# Shaping a minibinder against an LppP/LprE family lipoprotein

A tryptophan, with its broad aromatic face, sits in a loop of the target, an LppP/LprE family lipoprotein from Mycobacteriaceae. Neighboring loops add prolines, a phenylalanine and several acidic side chains.

Target sequence: MSDAQGPGVEAADAAVAGLESLWGDPDLTWTAGQRGGSGDLTWVLAVIAQGTVSTPEHLLLFHRGVFVGTATEEPRPYTRVTDVTDDVVTVQYRWIIDEEPFAAPAGSGTVRYRVNVDGVTALDPPPWPPEHP

Starting minibinder, 79 residues in three helices: DTIREYFKKFLKIFRKAIKKFMKGKGVNLEEMEKVLKKMKKMIKEAEDDDELYEEFKDVFYYLIYLMRRVKRKMKKRKR

All structures and changes in binding described here are computed predictions, unconfirmed by measurement. Each step mutates the running best, initially the starting design, and is compared with it. Mutations are always in the binder.

## Step 1: R15→M and Y65→S

R15 lies against target E99 and F102 and hydrogen-bonds to backbone there, while Y65 touches target P56, R76 and P77. What happens when both are replaced?

Predicted binding is essentially unchanged, and the starting design stays. M15 finds no steady partner and S65 keeps only P56. However, the binder shifts and gains contacts around target E131 to P133, which may compensate.

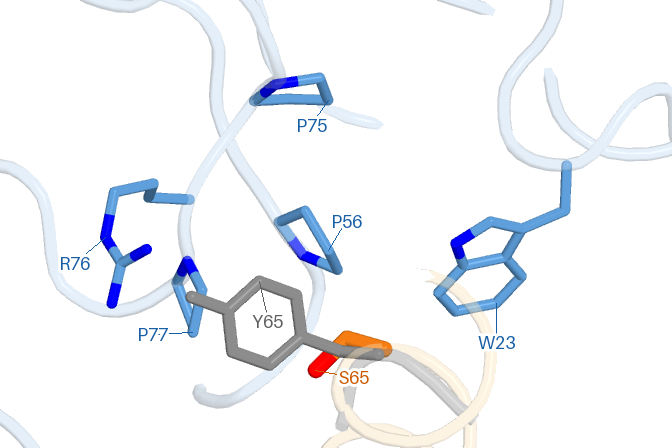
Y65→S near target P56, R76 and P77, with the old side chain gray, the new one orange and target residues blue. These views use one predicted model apiece and draw its polar contacts as dashes; the text follows the consensus of the predictions, so the two can differ.

## Step 2: R15→Q and R77→Q

R15 reaches the target's E99 loop, whereas binder R77 has no lasting contact. How does glutamine do at both positions?

The pair is computed to be unfavorable and is dropped. Q15 only grazes target I96, I97 and H132, and binder K19 loses its salt bridge to target D98. The pose moves again, apparently with less compensation.

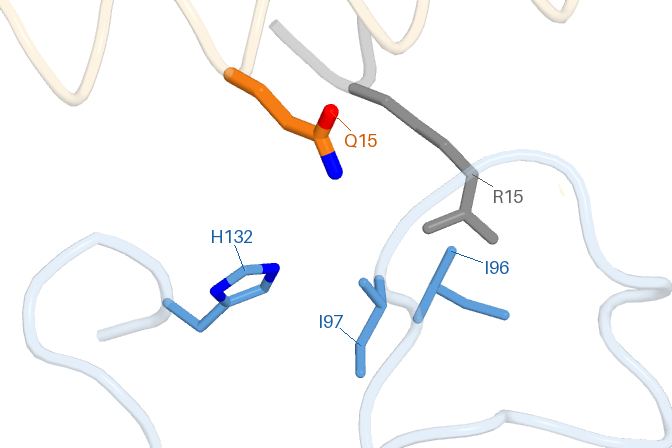
R15→Q near target I96, I97 and H132, with the old binder overlaid on the new pose.

## Step 3: I18→M and Y62→V

I18 touches target F102. Y62 nestles among target S54, P77, Y78, I96 and F102 and hydrogen-bonds to the I96 backbone. Can methionine and valine take over?

Predicted binding is greatly reduced, so the starting design remains. No reliable pose emerges. Valine lacks tyrosine's reach and hydroxyl, a plausible cause, though I18→M may contribute.

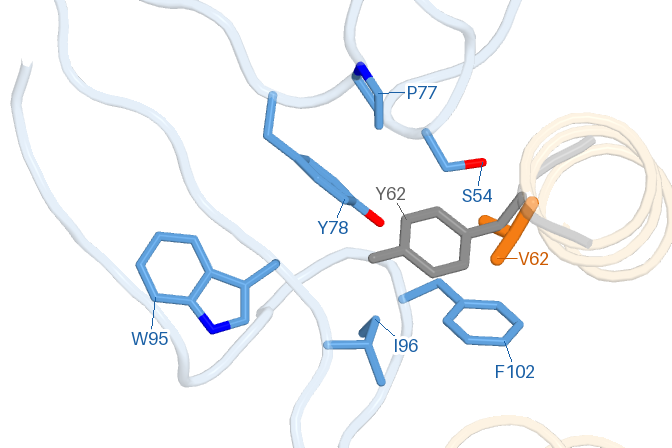
Y62→V with target S54, P77, Y78, I96 and F102.

## Step 4: K76→R

Binder K76, in the tail after helix 3, makes no steady contact. Does a different positive side chain matter here?

Predicted binding is about the same, and the mutation is not kept. The arginine also stays clear of the target.

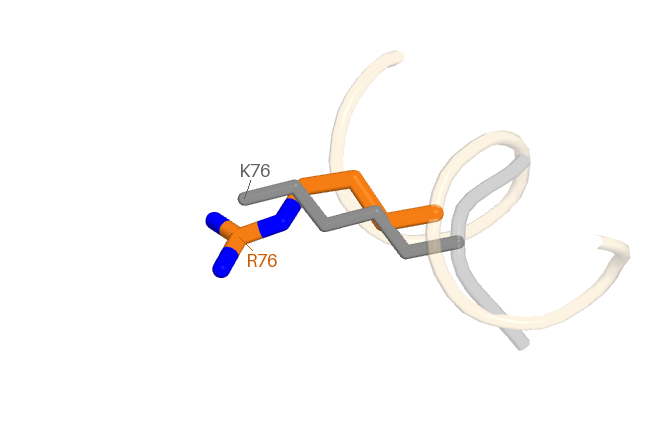
K76→R, with no target residue near enough to show.

## Step 5: R68→L

R68, on helix 3, rests against target W23. What does leucine do in its place?

It is predicted to improve binding greatly, and this design becomes the running best. L68 touches both W23 and target P75, and a nonpolar side chain probably suits those rings better than a charged one. Nearby contacts rearrange: binder Y61 and I64 leave W23, E33 hydrogen-bonds to it, and K40 gains a salt bridge to target D27.

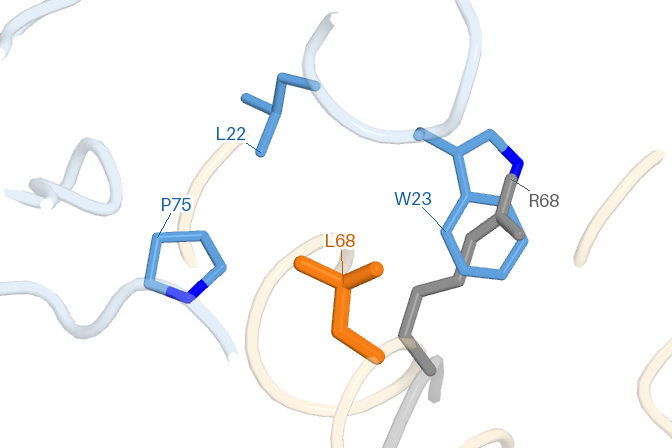
R68→L with target L22, W23 and P75.

## Step 6: K57→Q and R72→N

K57 leans on target T52, and R72 forms a salt bridge with target E74. Can neutral amides do these jobs?

The design is less likely to bind, by the model, and is set aside. Q57 still touches T52, while N72 hydrogen-bonds to E74. Losing the charge pair may be the cost, but binder L68 also slips off target W23.

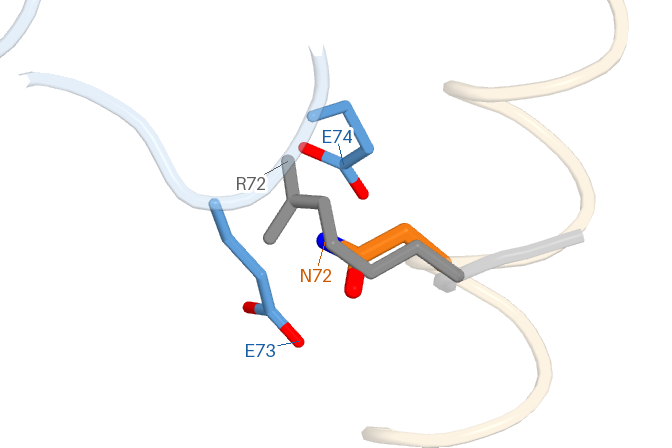
R72→N beside target E73 and E74.

## Step 7: M22→R and Y61→F

M22, on helix 1, touches target I96 and I97. Y61, on helix 3, lies among target L22, L28, G51, T52, T55 and P56. What follows from adding a charge to one and removing the other's hydroxyl?

Predicted binding hardly moves, and the running best stands. R22 hydrogen-bonds to the I97 backbone, and F61 reaches target I48 but leaves L22, L28 and P56. Gains and losses may cancel.

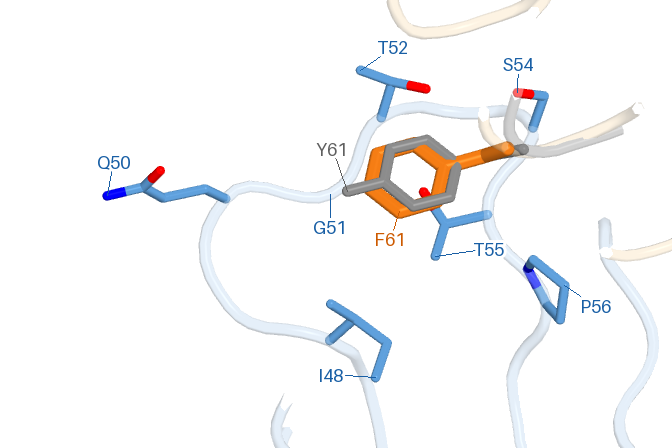
Y61→F near target I48, G51, T52 and T55.

## Step 8: K23→L and I64→F

Binder K23 brushes target H132, and I64 touches target L22. Does the interface take to leucine and phenylalanine?

The pair is computed to be strongly unfavorable and is discarded. L23 has no steady contact. F64 lies on target W23, while binder E33 loses its hold on W23 and K40 its bridge to target D27. The larger ring may crowd this loop.

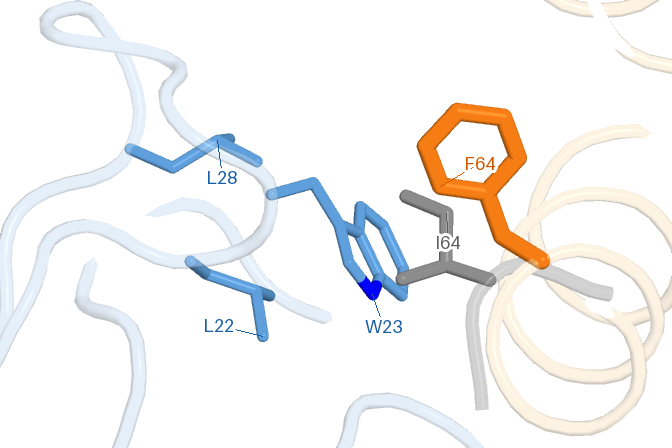
I64→F with target L22, W23 and L28.

## Step 9: L68→K and R72→K

L68 spans target W23 and P75, while R72 pairs with target E74. How do lysines fare?

They are predicted to impair binding and are not kept. K72 forms salt bridges with target E73 and E74, but K68 loses P75. Since position 72 keeps its charge, the likelier cause is the charge returning to position 68, consistent with step 5.

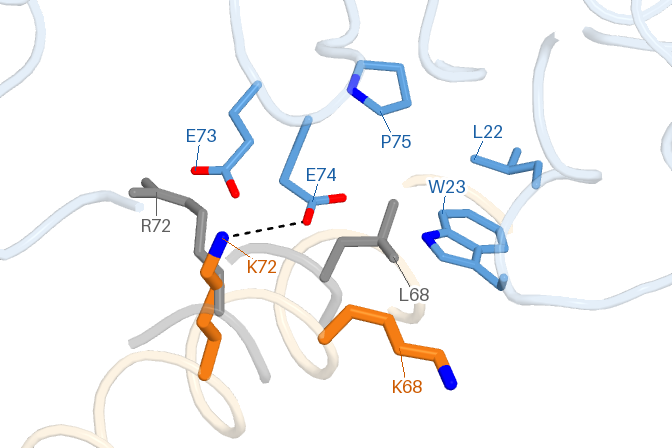
L68→K and R72→K near target W23, E73, E74 and P75.

## Step 10: E54→N and V70→I

On helix 3, E54 just grazes target T52, and V70 has no regular partner. Do these mutations register?

Predicted binding is practically unchanged, leaving the running best in place. N54 remains marginal and I70 makes no steady contact, which probably explains the indifference.

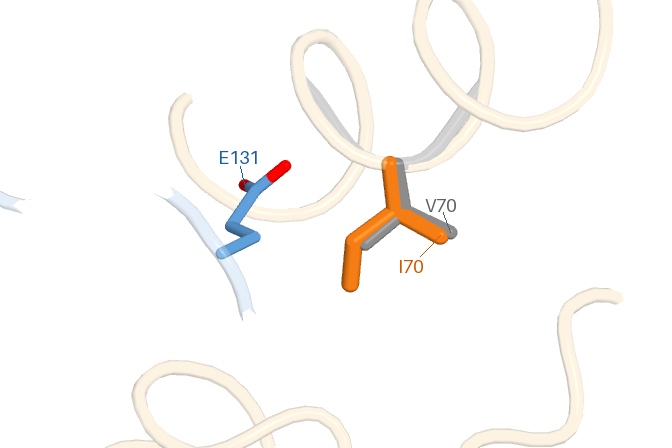
V70→I with target E131.

## Step 11: Y65→Q

Y65 lies against target R76 and P77 and hydrogen-bonds to R76. Glutamine can form hydrogen bonds too, so can it substitute?

The design is far less likely to bind, by the model, and is dropped. It has no dependable pose to inspect. The ring's packing may matter, although the design carrying serine here in step 1 held its own in a shifted pose.

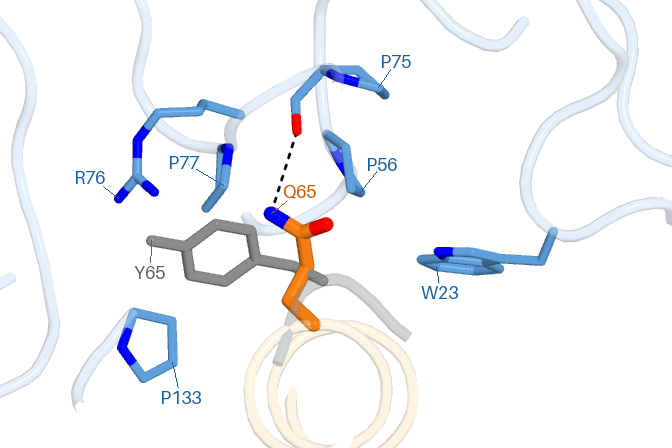
Y65→Q near target P56, R76 and P77.

## Step 12: E33→N and E54→S

E33, on helix 2, touches and hydrogen-bonds to target W23, while E54 sits at the edge of target T52. What if both become smaller and neutral?

Predicted binding stays level, and neither mutation is carried forward. N33 preserves the hydrogen bond and S54 loses its faint contact. The bond to W23 apparently needs no negative charge.

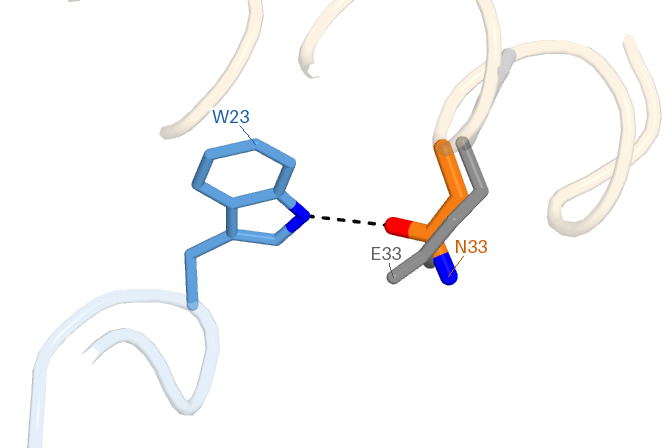
E33→N beside target W23.

## Step 13: K23→L and L68→M

Binder K23 skims target H132, and L68 touches target W23 and P75. What do leucine and methionine make of these places?

Predicted binding is about equal, so the running best holds. M68 keeps both partners and adds target L22, suggesting that another nonpolar chain can serve. Binder L23 again has no steady contact, and its tolerance here points toward I64→F as the trouble in step 8.

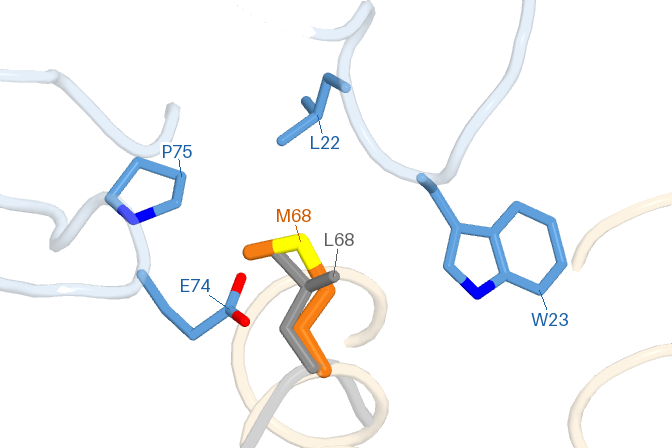
L68→M with target L22, W23 and P75.

## Step 14: K19→D and M22→I

K19 now forms a salt bridge with target E99, and M22 rests on target I96 and I97. What comes of reversing the charge and branching the nonpolar chain?

Predicted binding is reduced, and both mutations are dropped. D19 sits near target D98 and E99, where repulsion is likely. I22 keeps I96 but loses I97, so it may share the cost.

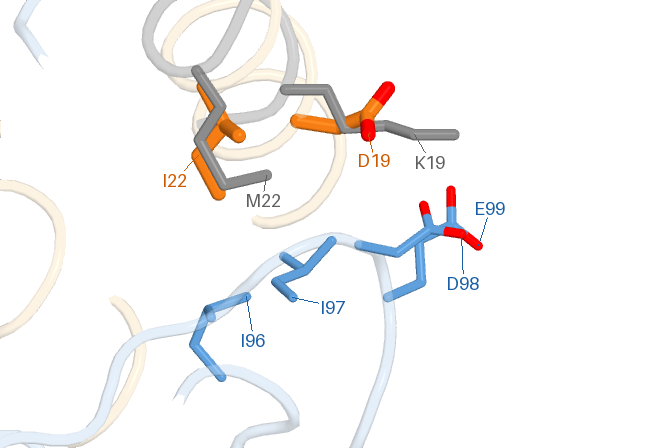
K19→D and M22→I beside target I96, I97, D98 and E99.

## Step 15: Y62→M and L66→Y

Y62 occupies its niche beside target I96 and F102, while L66 has no steady contact. Can the tyrosine move one helical turn along?

The pair is predicted to impair binding severely and is discarded. Y66 reaches target H132, but M62 retains only target S54 and Y78 and loses the backbone hydrogen bond. With step 3, this suggests that Y62 is hard to replace, though neither step changes it alone.

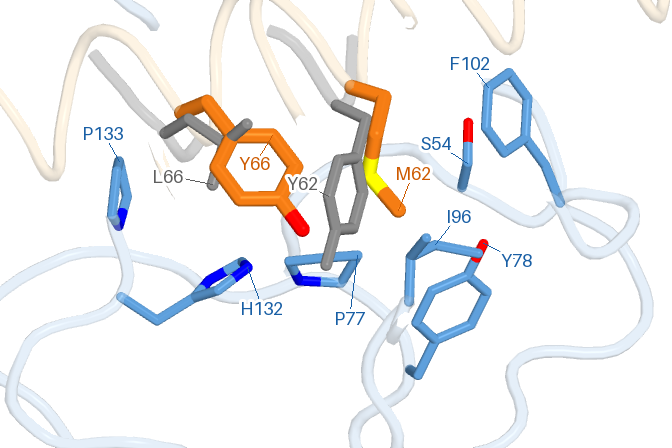
Y62→M and L66→Y near target S54, Y78, I96, F102 and H132.

## Step 16: E55→D and Y61→F

E55 has no steady partner, and Y61 sits between the target's L22 and T52 loops. How does phenylalanine do with this companion?

The pair is computed to be favorable and becomes the running best, retaining L68. D55 makes no steady contact. F61 gives up T52 and gains target I48, this time keeping target L22, L28 and P56. A plain ring may suit this largely nonpolar pocket, but the level result in step 7 and the accompanying E55→D leave the credit uncertain.

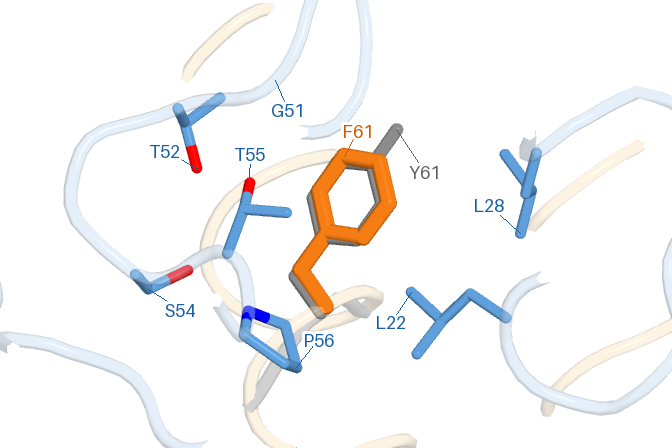
Y61→F among target L22, L28, G51, T55 and P56.

## Step 17: M67→V and K71→R

M67 and K71 both lie against target W23. Can valine and arginine cover the same surface?

Predicted binding is reduced, so the running best stays. Both new residues only graze W23, and helix 1 loses contacts with target I96, I97 and F102. Valine may be too short, though the two mutations cannot be separated.

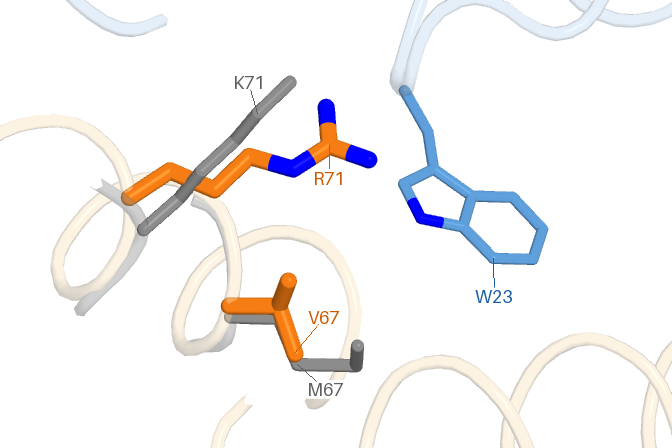
M67→V and K71→R beside target W23.

## Step 18: Y65→S

Y65 still touches target R76 and P77 and hydrogen-bonds to R76. What does serine do on its own?

It is computed to be unfavorable and is not kept. S65 touches target P56 and P77 but loses R76. Tyrosine's reach seems useful in this pose, and the shift in step 1 may have masked its loss. The contacts do not explain why glutamine's predicted penalty is larger.

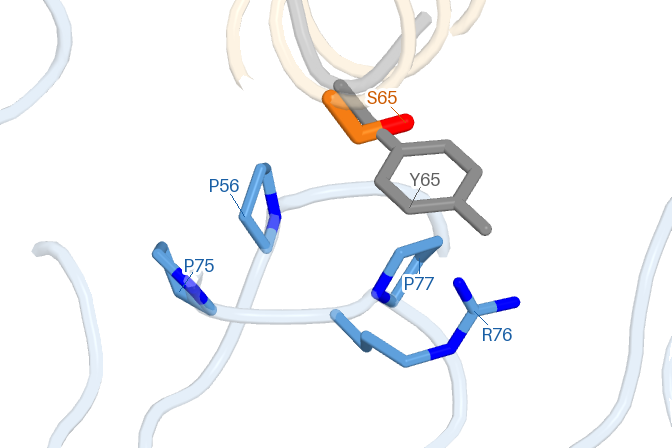
Y65→S with target P56, R76 and P77.

## What this target wants

The best design overall comes from step 16 and carries E55→D, Y61→F and R68→L. Its predicted binding is far better than the starting design's, with a confidently modelled interface.

Final sequence: DTIREYFKKFLKIFRKAIKKFMKGKGVNLEEMEKVLKKMKKMIKEAEDDDELYEDFKDVFFYLIYLMLRVKRKMKKRKR

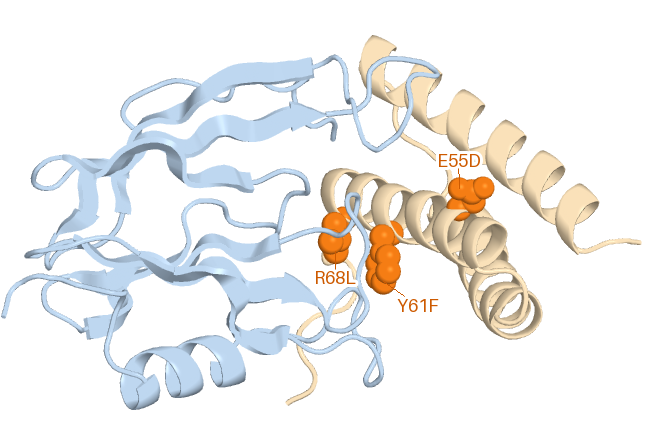
The final complex, with the target pale blue, the binder pale orange and the side chains changed from the start as orange spheres.

The predictions favor an interface carried by binder helix 3. The clearest preference is for a nonpolar side chain at position 68, leucine or methionine, against target W23 and P75. They also favor tyrosine at 62, reaching the target I96 backbone, and at 65, against target R76 and P77. Phenylalanine at 61 fits near target L28 and I48, with weaker evidence of a benefit.

Around this core, paired mutations support keeping I64 beside target L22, M67 and K71 on target W23, and positive charges at 19 and 72 facing the target's acidic loops. Positions 54, 70 and 76 tolerate the substitutions tried. The predictions argue against a positive charge at 68, an acid at 19, a bulky ring at 64, and smaller replacements for the tyrosines at 62 and 65.